The binder covered a patch of the 3',5'-cyclic adenosine monophosphate phosphodiesterase CpdA where a hydrophobic loop ran from the end of a helix into a strand. Beside it lay several charged side chains and a further strand.

Target sequence: MIVLTDLHLLPEGGRIIGLDPFGRVAAAIAHINAHHPDAERVIVTGDLTHRGDAASYERVRELLGRLVVPCSIMLGNHDDRDAFFTAFPGAPRDRNGFAQHVTTVGGYRLVMLDTIKDRSPAGTLCDRRLAWLDEALADRAPAIVFMHHPPHPTGFAGMDAIALDNGDAFHALAARAGNVRLVVAGHVHRTISGVYNGLPFAVFKSPVHQQPMVLDAGDTSLSVDEPGAYGILLLGERGVTVHTDDFALTTAAATY

The binder was a nanobody, with the starting sequence: EVQLVESGGGVVQPGGSLRLSCAASGFTFSYYAMYWYRQAAGIERELIASISPFGVIVYVDSVKGRFTISRDNSENTMYLQMNSLRAEDTGLYYCTAKYNNIFVYDPNNTRYWGQGTLVTVSS

Backbone model:
Amino acid sequence: MIVLTDLHLLPEGGRIIGLDPFGRVAAAIAHINAHHPDAERVIVTGDLTHRGDAASYERVRELLGRLVVPCSIMLGNHDDRDAFFTAFPGAPRDRNGFAQHVTTVGGYRLVMLDTIKDRSPAGTLCDRRLAWLDEALADRAPAIVFMHHPPHPTGFAGMDAIALDNGDAFHALAARAGNVRLVVAGHVHRTISGVYNGLPFAVFKSPVHQQPMVLDAGDTSLSVDEPGAYGILLLGERGVTVHTDDFALTTAAATY
Amino acid sequence: EVQLVESGGGVVQPGGSLRLSCAASGFTFSYYAMYWYRQAAGIERELIASISPFGVIVYVDSVKGRFTISRDNSENTMYLQMNSLRAEDTGLYYCTAKYNNIFVYDPNNTRYWGQGTLVTVSS
Repeated sequence: MIVLTDLHLLPEGGRIIGLDPFGRVAAAIAHINAHHPDAERVIVTGDLTHRGDAASYERVRELLGRLVVPCSIMLGNHDDRDAFFTAFPGAPRDRNGFAQHVTTVGGYRLVMLDTIKDRSPAGTLCDRRLAWLDEALADRAPAIVFMHHPPHPTGFAGMDAIALDNGDAFHALAARAGNVRLVVAGHVHRTISGVYNGLPFAVFKSPVHQQPMVLDAGDTSLSVDEPGAYGILLLGERGVTVHTDDFALTTAAATY
Repeated sequence: EVQLVESGGGVVQPGGSLRLSCAASGFTFSYYAMYWYRQAAGIERELIASISPFGVIVYVDSVKGRFTISRDNSENTMYLQMNSLRAEDTGLYYCTAKYNNIFVYDPNNTRYWGQGTLVTVSS
């Protein structure tokens, strides 16, 4: 299973620190098609667009239409729900209108959350979204929870200040359900893994632009041109193995 | 009631050609990505080619330039044109359909398999 995150698409001609998001996402998609064409699904963990505008959602539609692998699409703090649902009217939503849904792969429940907090770069899970999550976990099947905003600290001081604002509520719910095996997040634009309150987590880089590797930095406006990557999840009977693919690096295998 | 039925397999000499068909019924064909897998004796199934609902095509390196995948959504049929066949291409060829529609949600991540058609390349 493949994880893409933080695409930050712009209207034609738009750039971020001189980088072309469209070109870099296209390269990631071409690489997925060439190297992982039998993957069960691609999960896009939000920030599809940089500004949540209709023109950018048309470019999201174009690029994701190039995948030969089925795709689940989530929203981040740079996205706009109304513009997204206008561009993707058949996209799943819960009974309260949030971009939340569940699918099943290899005996795992894949639970996709909507962590958008109105008029904020931070995320939240309101009581209605938490009630939905409780129902989604109720059958106690092994679950992987995907969310744009990490529900835990990452060690990036600035990014931690705009993470999920009620991560304790999420962790209390997950502990009560007992079947969450992994949390997968985006938002930070860094490869991060660990365990928080006994719950394993993984965060992946953007295919486009990255958070500088400066842990104490409070400035969330800085970005760097480090090589893009995407995540790979291997779903096994006994657990989940997490890889990254540094698709932007040109390498050839050689005997050593 | 879902069916994927492969046909067009047979025995050919090295360098020969075959055209496989996969006829689909019982589901909305245009919502599904279509795939060809092959299985040689004693080996796991391997993906060889895929085609998205929108016509995006991927081949594995071992068949590039020799095999051509196509689909006809009006006939609910996928094809595999196999040219320049080699002994290594011998095996049971399966079609599979996997739900792939970003506009219409499927909560079950649905996949269907055919029964396979045998291809034998012998000198």

All structures and changes in binding described here were predicted, and none was measured. Each step edited the best design so far, called the template.

The first step, A33I in CDR1, was predicted to improve binding greatly. Alanine had only grazed target Val68, whereas isoleucine lay against Val68, Val69 and Pro70. The larger hydrophobic side chain probably filled a gap over this loop, and the variant became the template.

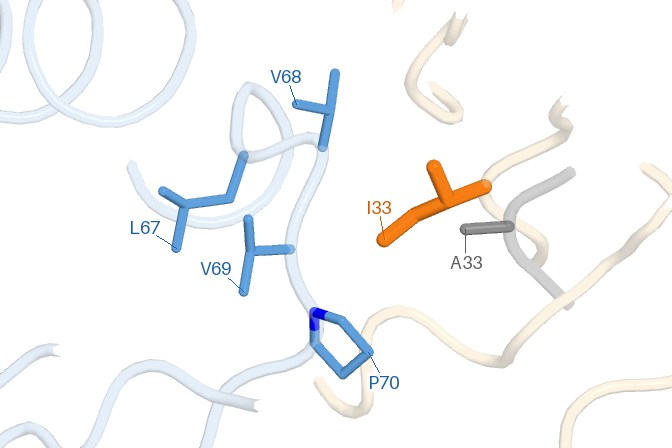
A33I beside target Leu67 to Pro70, with the old side chain gray, the new one orange and target residues blue. Only one of the repeated predictions is pictured each time, with dashes for its possible hydrogen bonds; the discussion ignores those that don't recur across predictions.

F54V, in CDR2, left the ranking about level and was not kept. Phenylalanine had rested on target Glu62 and Gly65, while valine met Gly65 and Arg66. The helix end apparently accepted either side chain.

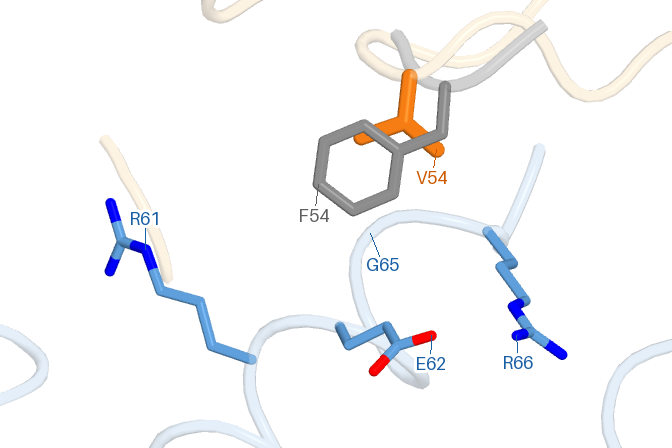
F54V with target Arg61, Glu62, Gly65 and Arg66.

In CDR3, N101S made no appreciable difference to the prediction, so the template stood. Serine reproduced asparagine's hydrogen bond to the backbone of target Cys71, which may explain the tie.

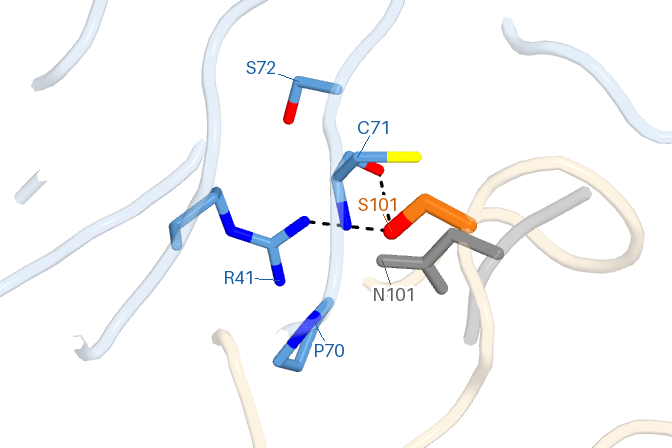
N101S near target Arg41, Cys71 and Ser72.

Next door, N100P ranked far worse and was dropped. The backbone hydrogen bond to target Cys71 survived, but binder Tyr105 and Asn109 lost hydrogen bonds to target His101 and Glu40, respectively. Proline restricts backbone geometry and may have distorted CDR3, though its own contacts did not explain the loss.

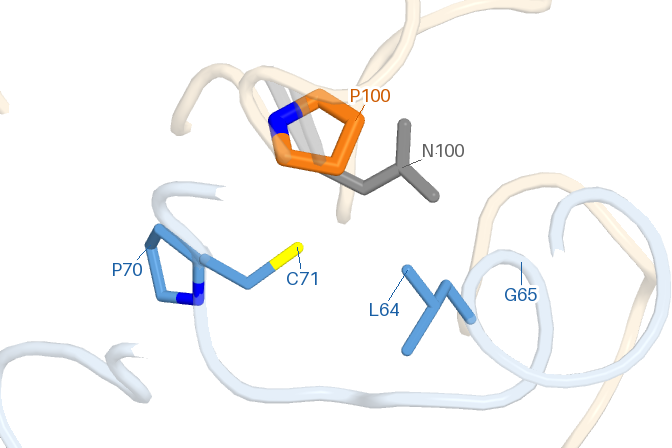
N100P near target Leu64, Pro70 and Cys71.

N100Y, at the same position, came out far behind in the prediction. Tyrosine traded the backbone bond with target Cys71 for a hydrogen bond to Leu64 and packing along Val69 to Cys71. Meanwhile, binder Ser50 and Ser52 lost their contacts, suggesting that the bulky ring was accommodated at CDR2's expense. Asparagine stayed.

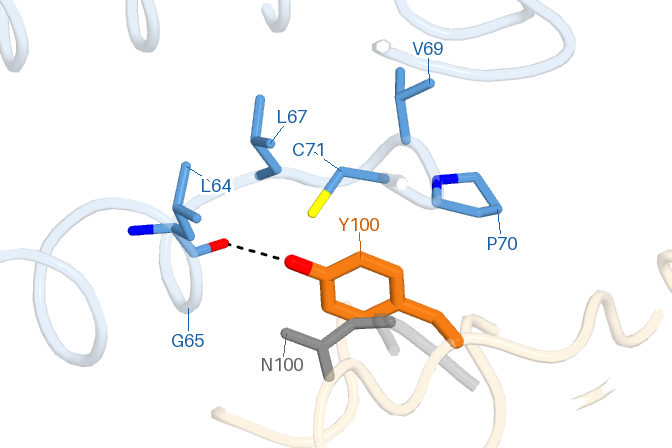
N100Y with target Leu64 and Val69 to Cys71.

V58L, in CDR2, was predicted to impair binding severely and was discarded. Valine had spanned target Asn33, Pro37 and Val68, of which leucine retained only Pro37. Leucine branches one carbon farther from the backbone, so shape was the likely problem.

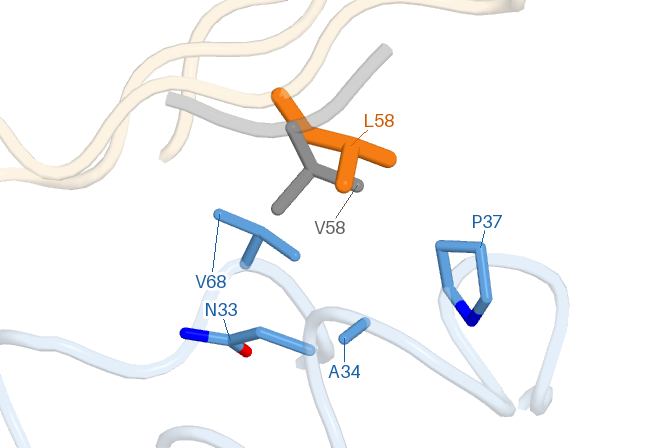
V58L with target Asn33, Pro37 and Val68.

With Y35W in CDR1, the design ranked worse, and tyrosine was retained. Its hydroxyl had hydrogen-bonded to the backbone of target Val68, whereas tryptophan leaned on Pro70. The larger ring apparently could not make up for that polar bond.

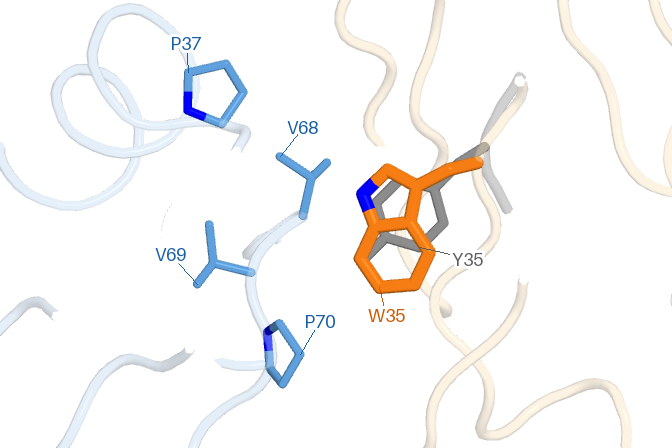
Y35W beside target Pro37 and Val68 to Pro70.

The CDR2 edit S52D came out far behind the template and was set aside. Serine had hydrogen-bonded to the backbone of target Gly65 and touched Arg66. The variant could not be placed reliably on the target, so its contacts were unknown. One possibility is that a carboxylate was poorly suited to the carbonyl oxygens at the helix end.

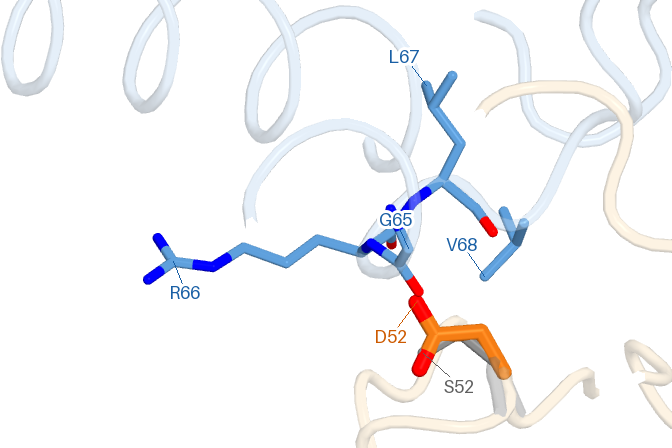
S52D laid onto the template's pose, beside target Gly65 to Val68.

N101D, in CDR3, was predicted to improve binding and entered the template. Aspartate exchanged the hydrogen bond to target Cys71 for a salt bridge with Arg41, and binder Ile102 gained contact with target Ile73. Serine had also brought that Ile73 contact, without benefit, which pointed to the negative charge as the useful feature.

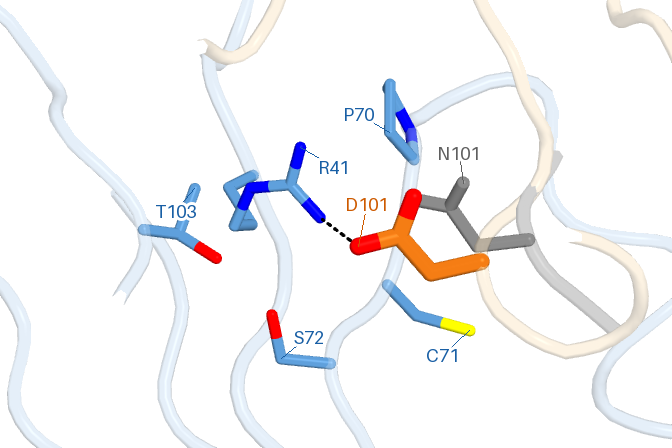
N101D with target Arg41, Cys71 and Ser72.

Farther along CDR3, V104K ranked about the same and was not adopted. Both side chains merely brushed target Gly90, so the added charge probably had little to act on.

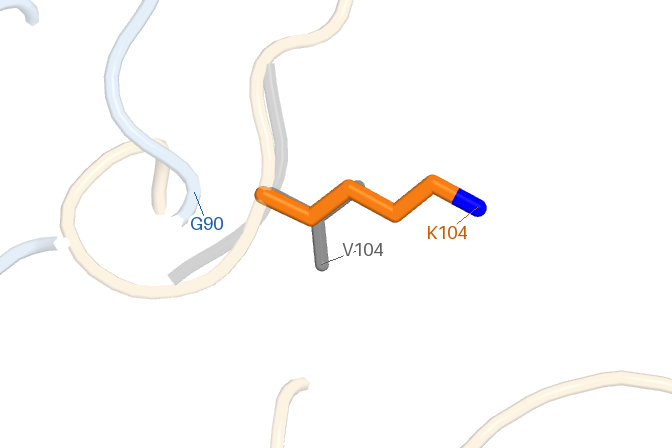
V104K near target Gly90.

Reversing a CDR3 charge with K98D put the design behind in the prediction. Lysine had formed a salt bridge with target Glu40. Aspartate paired with target Arg41 instead, while binder Asp101 lost its own bridge to that residue. The two aspartates may have competed for one partner, and the template kept lysine.

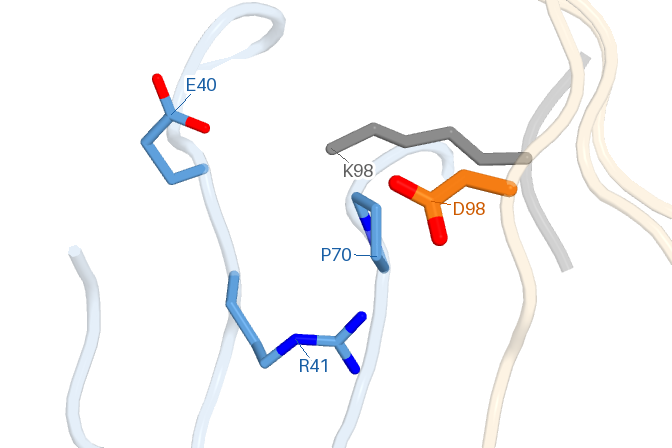
K98D with target Glu40, Arg41 and Pro70.

The next step combined P53V in CDR2 with K98R in CDR3 and ranked better, so both edits were carried forward. Proline had made only glancing contact with target Gly65 and Leu67. Valine settled against Gly65, and neighbouring binder Phe54 gained a backbone hydrogen bond to that glycine.

Arginine stayed on target Pro70 and replaced lysine's salt bridge with a hydrogen bond to the Glu40 backbone, despite lying near the like charge of Arg41. Binder Arg111 now supplied a salt bridge to target Glu40. A closer fit at either site could have produced the gain, since neither edit was tried alone.

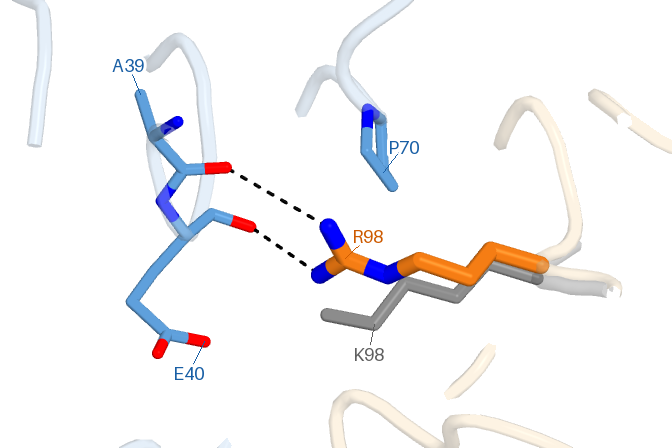
K98R with target Ala39, Glu40 and Pro70.

S52N, in CDR2, was predicted to impair binding and was not retained. Asparagine kept serine's hydrogen bond to target Gly65, added another to Leu67 and touched Val68. However, binder Val53 lost its contact with target Gly65, and binder Phe54 lost its backbone bond there. Together with the aspartate result, this suggested that the position had room only for a small residue.

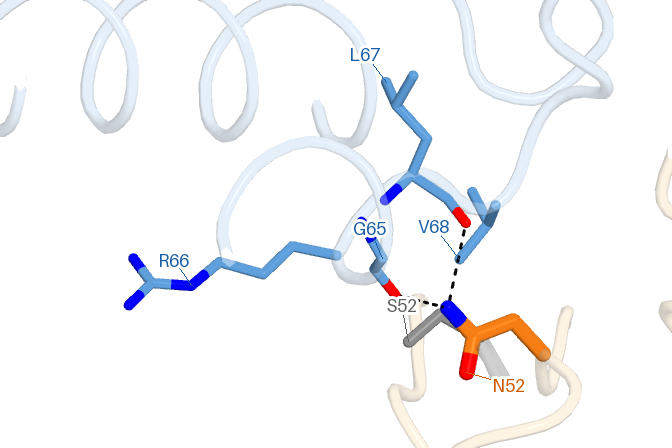
S52N beside target Gly65 to Val68.

V58I came out level with the template, which kept valine. Isoleucine preserved this CDR2 position's contacts with target Asn33, Pro37 and Val68. Like valine and unlike leucine, it branches at the beta carbon, supporting the inference that shape mattered here.

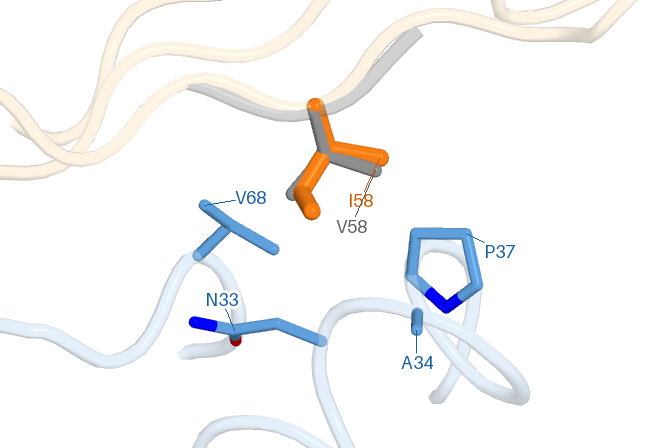
V58I with target Asn33, Pro37 and Val68.

Together, I33V in CDR1 and R98L in CDR3 ranked far worse, and neither was kept. Valine reached target Val68 but no longer Val69 or Pro70. Leucine still lay on target Pro70 but could not replace arginine's hydrogen bond to Glu40, and binder Asn109 lost its bond to that glutamate too. Reduced packing and lost polar contacts may both have contributed, in unknown shares.

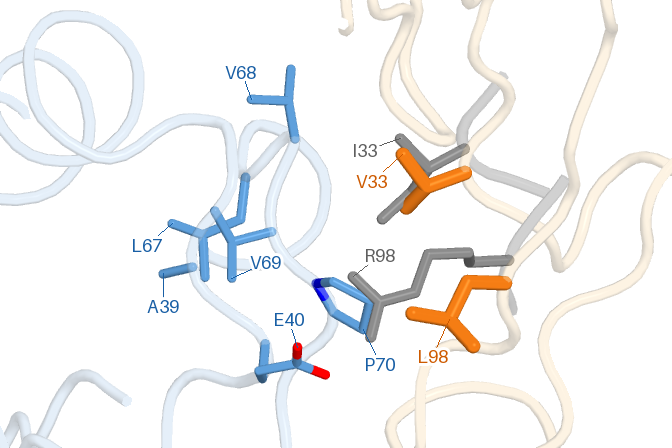
I33V and R98L with target Glu40 and Val68 to Pro70.

Y105R, in CDR3, came out behind in the prediction and was dropped. Tyrosine had lain against target Pro92 and His101 while hydrogen-bonding to the Val102 backbone. Arginine kept only the Pro92 contact, presumably because a flexible, charged chain could not stand in for a flat ring with a polar tip.

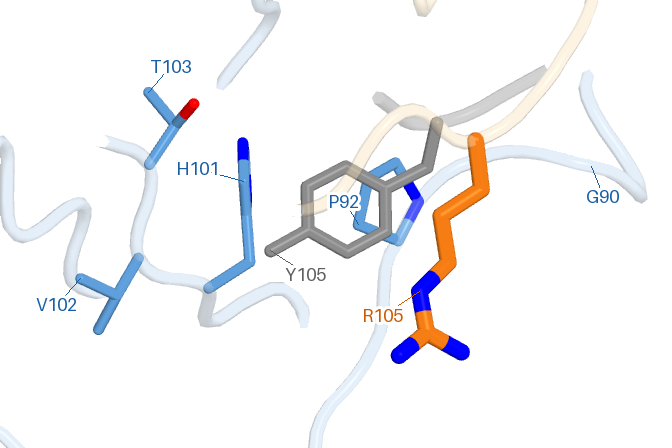
Y105R with target Pro92, His101 and Val102.

The best design overall carried A33I, P53V, K98R and N101D. It ranked far better than the start, and its interface was modelled with confidence.

Final sequence: EVQLVESGGGVVQPGGSLRLSCAASGFTFSYYIMYWYRQAAGIERELIASISVFGVIVYVDSVKGRFTISRDNSENTMYLQMNSLRAEDTGLYYCTARYNDIFVYDPNNTRYWGQGTLVTVSS

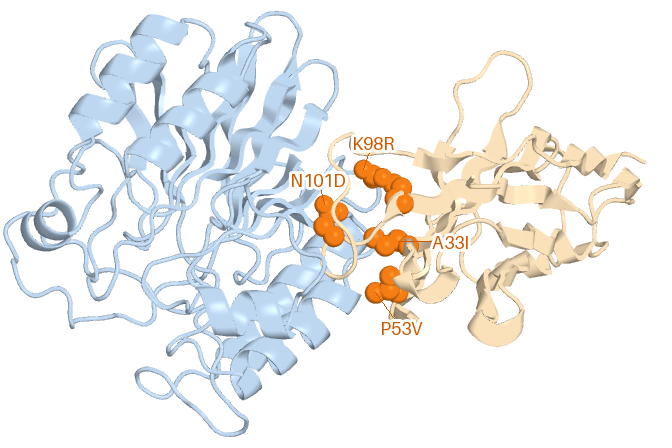
The final complex, with the target pale blue, the binder pale orange and side chains that differ from the start as orange spheres.

Against this target, the predictions favored close hydrophobic packing around its Val68 to Pro70 loop, supplied by isoleucine at binder position 33 and beta-branched valine or isoleucine at 58. They also favored hydrogen bonds to exposed target backbone from binder Tyr35, Ser52, Asn100 and Tyr105. Opposite target Glu40 and Arg41, the preferred arrangement was a basic residue at binder position 98 and aspartate at 101, with the best design pairing Arg98 with Val53.

Binder positions 54 and 104 tolerated the edits tried. The choices to avoid, by prediction, were leucine at 58, tryptophan at 35, aspartate or asparagine at 52, proline or tyrosine at 100, aspartate at 98, arginine at 105, and valine at 33 combined with leucine at 98.